# Changes to a minibinder against a DUF1353 protein

The target is a DUF1353 domain-containing protein from Rhodobacterales.

Target sequence: MRTIISPYPQGAGQIGAVSYISPLSLIRPPARLLGRLGEDGDYVLQHDYDILVEIDGERRLLTVPRGLITDLTSVPAILRWYVGRVGPWLEAAIVHDWLYVAWQVVDRAPDEADRAFADRLMLAAMRAAGIGPIRRNAIYGAVRLFGRGAYIGRNDPIFADLDARVYDTPLVVPTS

Starting binder: LYTLEKFINGTGRLVEVYELDPDASEEEAEEFRDEVYAEVKKTYDDVRVYVTKSNGTYFVTVYVQ

All structures and outcomes here were computed, not measured.

## Step 1: F7P and R48K

The binder's Phe7, in strand 1, packed against target Leu52 and Arg59; its Arg48 grazed target His47. Predicted affinity declined, so the starting design remained the reference, the best so far. The pose shifted and neither new residue held a contact. Proline probably suited this strand poorly.

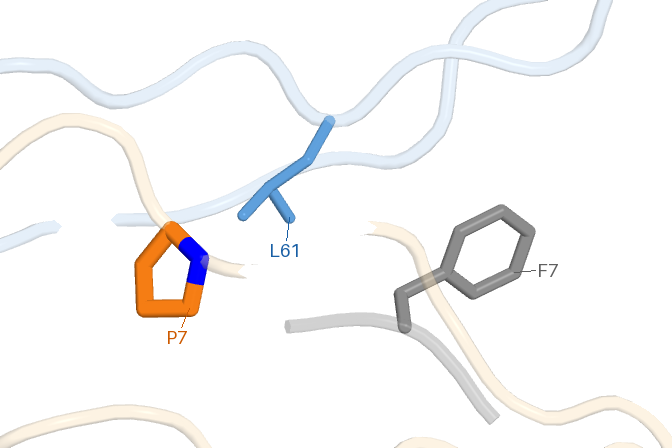
F7P near target Leu61, with the old binder overlaid on the new pose (old side chain gray, new orange, target blue). Throughout, dashed lines are the polar contacts of just the one model drawn; the text follows the consensus of the predictions, so the two can differ.

## Step 2: E19P and S25T

The binder's Glu19, in strand 2, formed a salt bridge with target Arg59, while loop residue Ser25 had no steady contact. The changes were predicted to destabilize the complex severely and were dropped. No reliable pose emerged, plausibly because proline removed the charge and disturbed the strand.

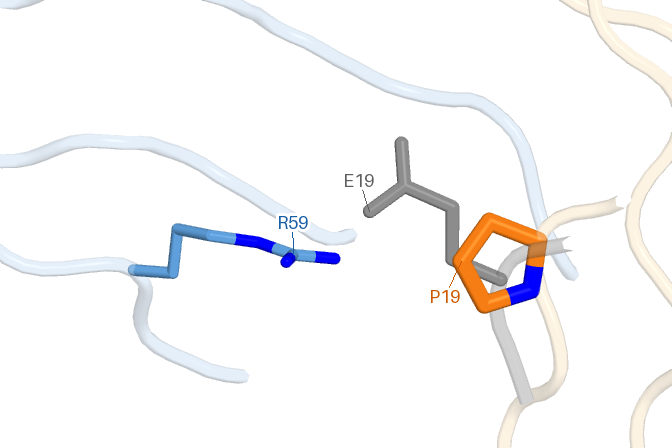
E19P beside target Arg59.

## Step 3: S54I and T61M

The binder's Ser54 and Thr61 hydrogen-bonded to the target backbone at Tyr20 and Ile21, respectively. The pair was predicted to be strongly unfavorable for binding and was discarded. The binder could not be placed with confidence, perhaps because both hydroxyls had given way to larger, nonpolar groups.

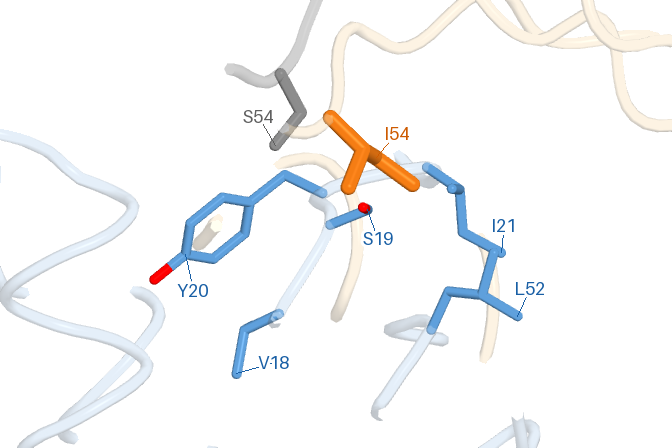
S54I overlaid on the earlier pose, near target Ser19, Tyr20 and Ile21.

## Step 4: Y50F and F59Y

The binder's Tyr50 rested on target Pro23, and its Phe59, in strand 4, on Ser19 and Ile21. The variant was predicted to be affinity-lowering and was set aside. Both rings kept their packing, and Tyr59 added a hydrogen bond to Ser19, so the contacts did not explain the decline.

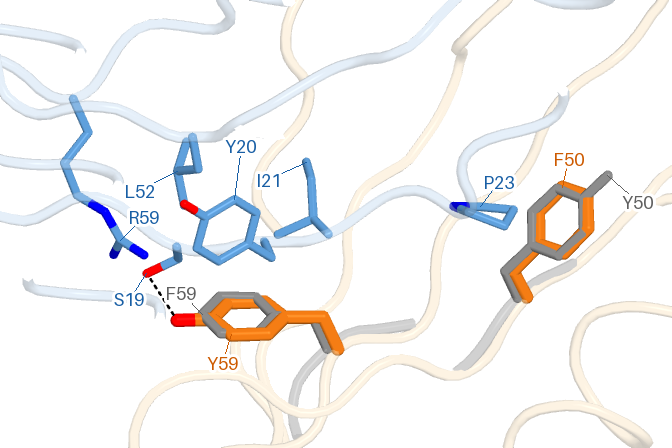
Y50F and F59Y near target Ser19, Ile21 and Pro23.

## Step 5: F7A and F59D

The binder's Phe7 covered target Leu52 and Arg59, and its Phe59 covered Ser19 and Ile21. Predicted affinity fell sharply, and the reference stood. No dependable pose remained. Removing both rings and putting a charge near Ile21 probably cost too much hydrophobic packing.

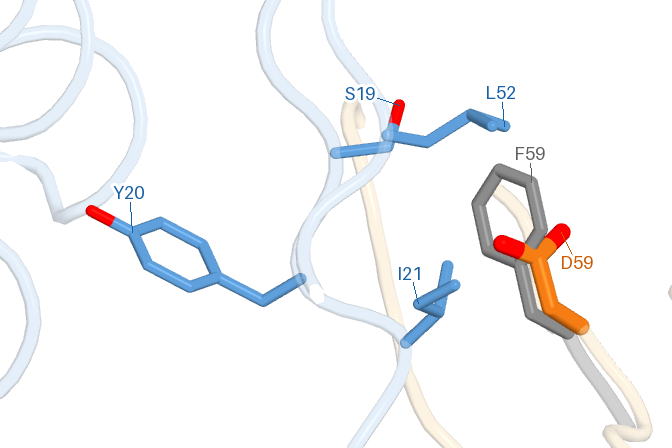
F59D overlaid on the earlier pose, near target Ser19 and Ile21.

## Step 6: E5D and N55L

The binder's Glu5 paired with target Arg59, and its loop residue Asn55 hydrogen-bonded to the Val18 backbone. The modelled complex was greatly destabilized, and neither change was kept. The pose shifted, Asp5 held no contact, and Leu55 lay against target Ala128. Aspartate may have been too short for the salt bridge, and leucine's side chain could not hydrogen-bond.

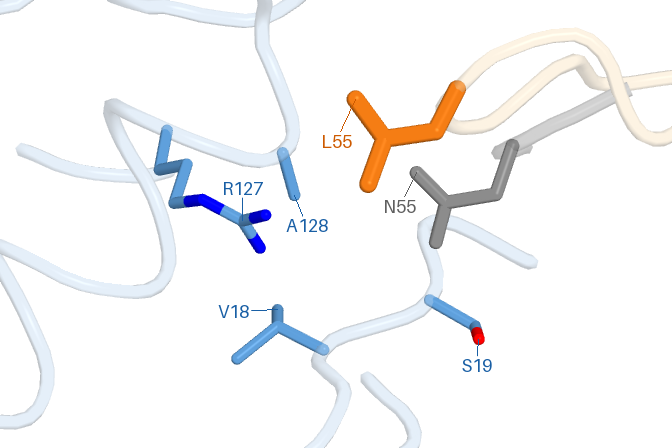
N55L near target Val18 and Ala128.

## Step 7: N55I and F59W

The binder's Asn55 bonded to the backbone of target Val18, and its Phe59 lay on Ser19 and Ile21. The pair was computed to be unfavorable for binding and was dropped. Ile55 touched target Ala128, and Trp59 additionally reached Leu52. The extra packing apparently failed to offset the lost hydrogen bond or the ring's bulk.

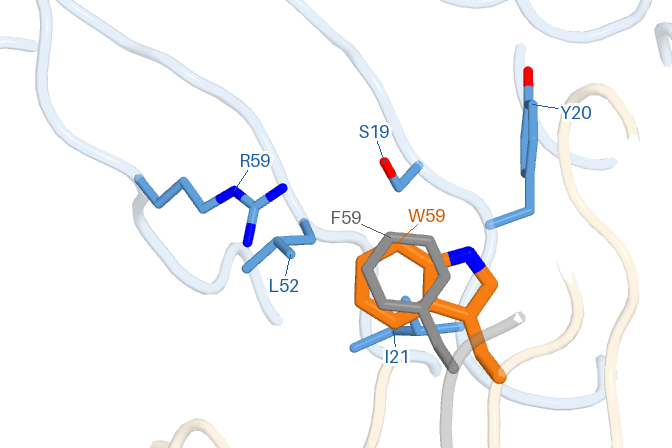
F59W near target Ser19, Ile21 and Leu52.

## Step 8: S54G and F59L

The binder's Ser54, in strand 3, packed on target Ser19 and Tyr20 and bonded to the latter's backbone; its Phe59 met Ser19 and Ile21. The variant was predicted to be strongly affinity-enhancing and became the reference.

Gly54 held no contact and Leu59 only brushed the target. Elsewhere, binder Gly10 gained a backbone hydrogen bond with target Ile5, Val15 met target Leu61, and Arg13 no longer sat near the like-charged target Arg66. The benefit may have come from these distant adjustments.

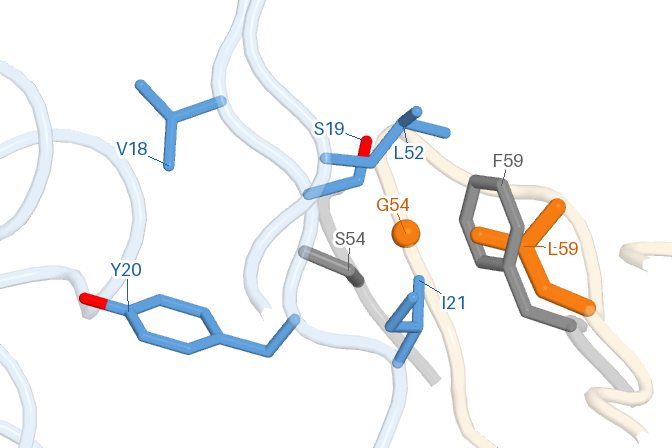
S54G and F59L near target Ser19, Tyr20 and Ile21.

## Step 9: F7T and N9L

The binder's Phe7 now packed on target Leu52 and Arg59 through Leu61, while its Asn9 hydrogen-bonded to Asp48 and Asp50. Predicted affinity dropped steeply, and the reference stayed. The pose shifted, Thr7 lost contact, Leu9 merely grazed Asp48, and Gly10 lost its backbone bonds. The ring, the amide or both probably anchored this edge.

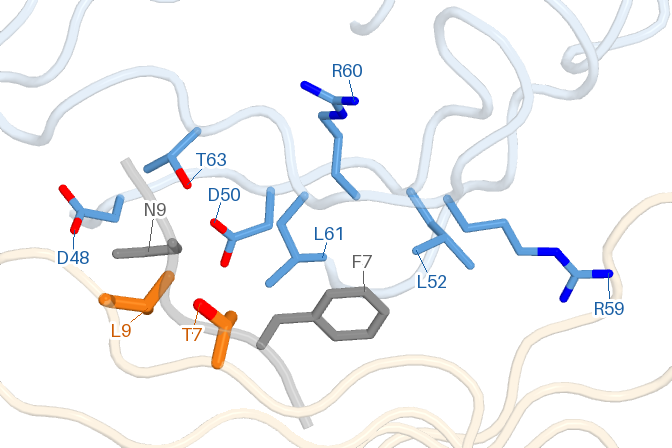
F7T and N9L near target Asp48, Asp50, Leu52 and Leu61.

## Step 10: E5L and L59Y

The binder's Glu5 formed a salt bridge with target Arg59, and its Leu59 lightly touched Ser19 through Ile21. The changes stabilized the modelled complex and were carried forward. Leu5 brushed target Leu52 and Arg59, while Tyr59 packed on Ser19 and Ile21 and hydrogen-bonded to Ser19. Tyrosine may have fitted better than leucine, although step 4 showed that it did not guarantee a gain.

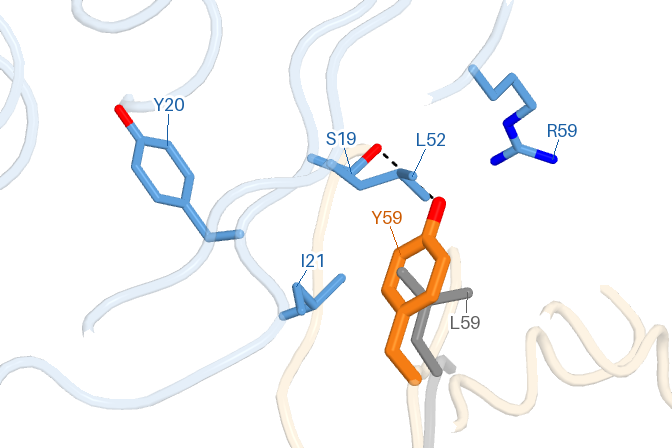
L59Y near target Ser19 and Ile21.

## Step 11: G10Q and G54S

The binder's loop residue Gly10 bonded through its backbone to target Ile5 and Thr63; its Gly54 had no steady contact. The pair was predicted to be favorable for binding and formed the new reference.

Gln10 kept those bonds, added another to the Thr63 backbone, and packed on target Ile5, Pro7, Leu62 and Thr63. Ser54 recovered its bond to Tyr20. Either could have helped, and glycine at 54 was evidently dispensable.

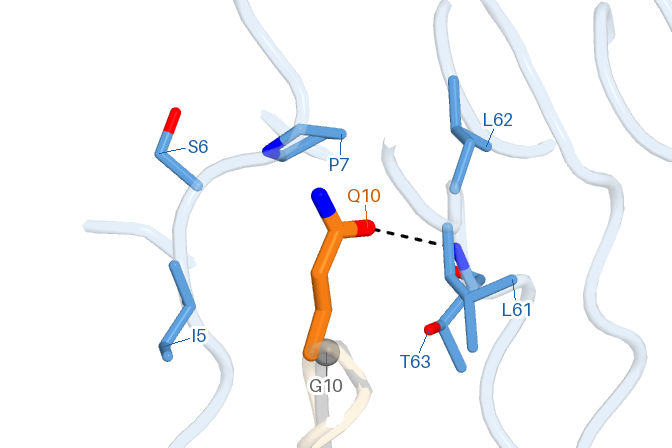
G10Q among target Ile5, Pro7, Leu62 and Thr63.

## Step 12: L5E and S54H

The binder's Leu5 packed on target Leu52, and its Ser54 bonded to the Tyr20 backbone. The variant was computed to be affinity-lowering and was discarded. Glu5 regained the Arg59 salt bridge and His54 bonded to the target's Val18 backbone, but binder Asn55 and Tyr59 lost their hydrogen bonds. Histidine may have crowded its neighbors.

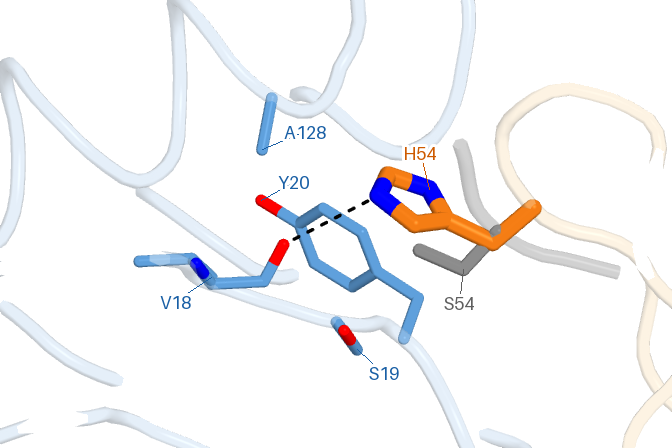
S54H near target Val18, Ser19, Tyr20 and Ala128.

## Step 13: Q10D and T11R

The binder's Gln10 nestled among target Ile5, Pro7, Leu62 and Thr63, while its Thr11 hydrogen-bonded to Asp48 and touched Pro65. Predicted affinity declined, so the reference was retained. Asp10 formed a salt bridge with target Arg60, and Arg11 with Asp48. These apparently did not repay the lost packing on Pro7 and Leu62 and Asn9's lost bond to Asp48.

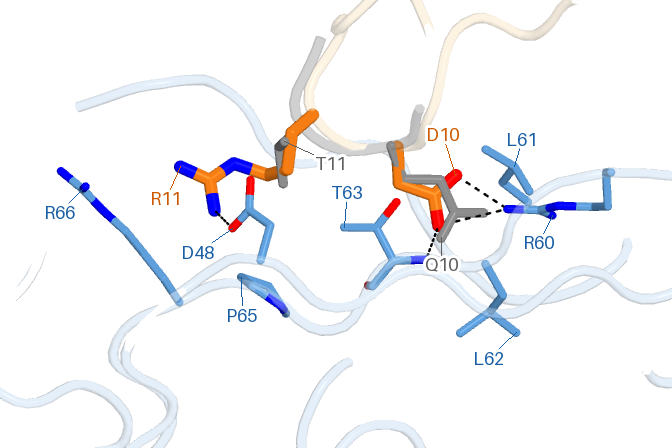
Q10D and T11R near target Asp48, Arg60, Thr63 and Pro65.

## Step 14: E19D and Y59R

The binder's Glu19 paired with target Arg59, and its Tyr59 lay on Ser19 and Ile21. The changes were predicted to destabilize the complex greatly and were dropped. Asp19, probably too short, lost the salt bridge. The binder's new Arg59 still bonded to Ser19, but its Val17 and Thr52 lost their packing on Ile21, suggesting a looser fit.

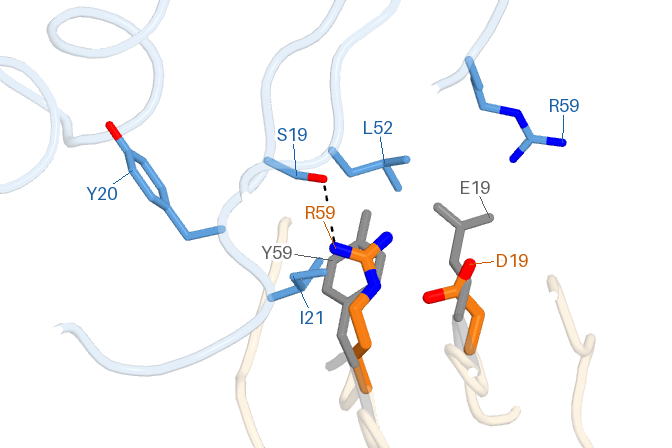
E19D and Y59R near target Ser19, Ile21 and Arg59.

## Step 15: N9I and Q10E

The binder's Asn9 hydrogen-bonded to target Asp48 and Asp50, and its Gln10 to Ile5 and Thr63. The pair was modelled as highly unfavorable for binding and was not kept. Ile9 only skimmed target Leu61, Glu10 retained just its packing on Ile5, and binder Thr11 lost its contacts. Removing a hydrogen-bond donor and adding negative charge near the aspartates probably unseated the loop.

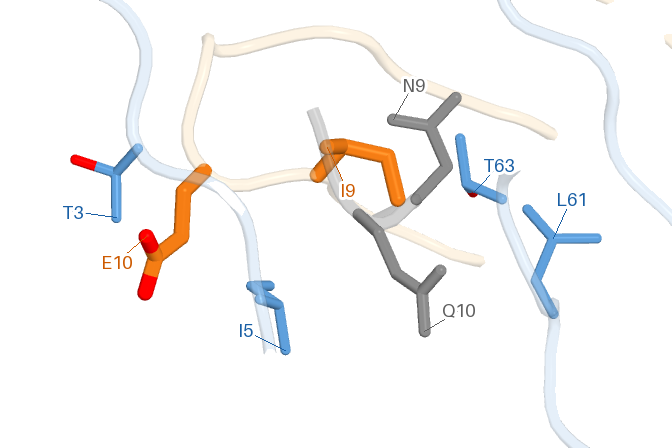
N9I and Q10E near target Ile5, Leu61 and Thr63, with the old binder overlaid on the new pose.

## Step 16: L5F and T61H

The binder's Leu5 touched target Leu52, while its Thr61 packed on Ile21 and bonded to that residue's backbone. The variant was predicted to be strongly affinity-lowering, and the reference held. Phe5 lay on target Arg59 instead; His61 kept the bond and reached Ser22, which binder Tyr63 stopped touching. Bulk may have mattered, but the contacts did not explain so large a loss.

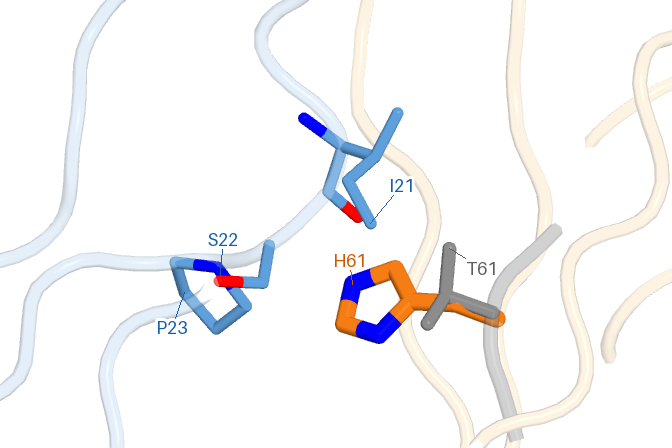
T61H near target Ile21, Ser22 and Pro23.

## What this target wants from a binder

The best design came from step 11. It differed from the start by E5L, G10Q and F59Y, and was predicted to bind far better, with a confidently modelled interface.

Final binder: LYTLLKFINQTGRLVEVYELDPDASEEEAEEFRDEVYAEVKKTYDDVRVYVTKSNGTYYVTVYVQ

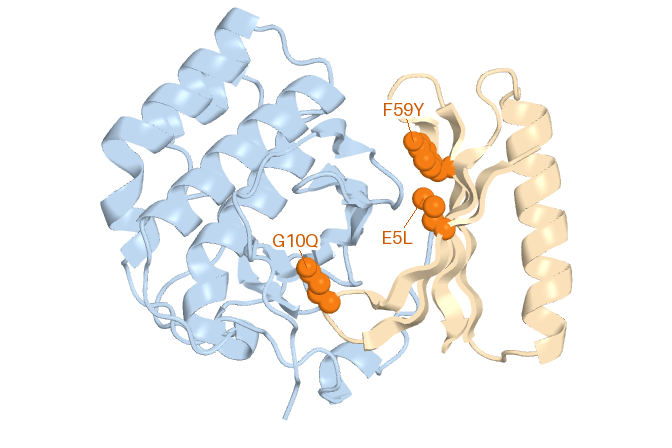
The final complex, with the target pale blue, the binder pale orange and changed side chains as orange spheres.

Changes always came in pairs, so individual preferences remain inferences. Along target Val18 to Pro23, the predictions favor compact polar side chains that bond to the backbone: binder Thr52, Ser54, Asn55 and Thr61. Beside them, binder position 59 suited an uncharged residue, ultimately tyrosine, over target Ile21.

Around target Leu52 and Leu61, the predictions favor hydrophobic cover from binder Leu5, Phe7 and Val15, with Glu19 long enough to reach target Arg59. They also favor neutral hydrogen-bonding residues at binder positions 9 to 11, with Asn9 and Thr11 facing the target's aspartates and Gln10 between its Ile5 and Thr63.

The predictions argue against strand prolines, shortened glutamates, replacing Phe7 with something small, hydrophobic residues at 9 or 55, charges at 10 or 59, and bulk at 54 or 61.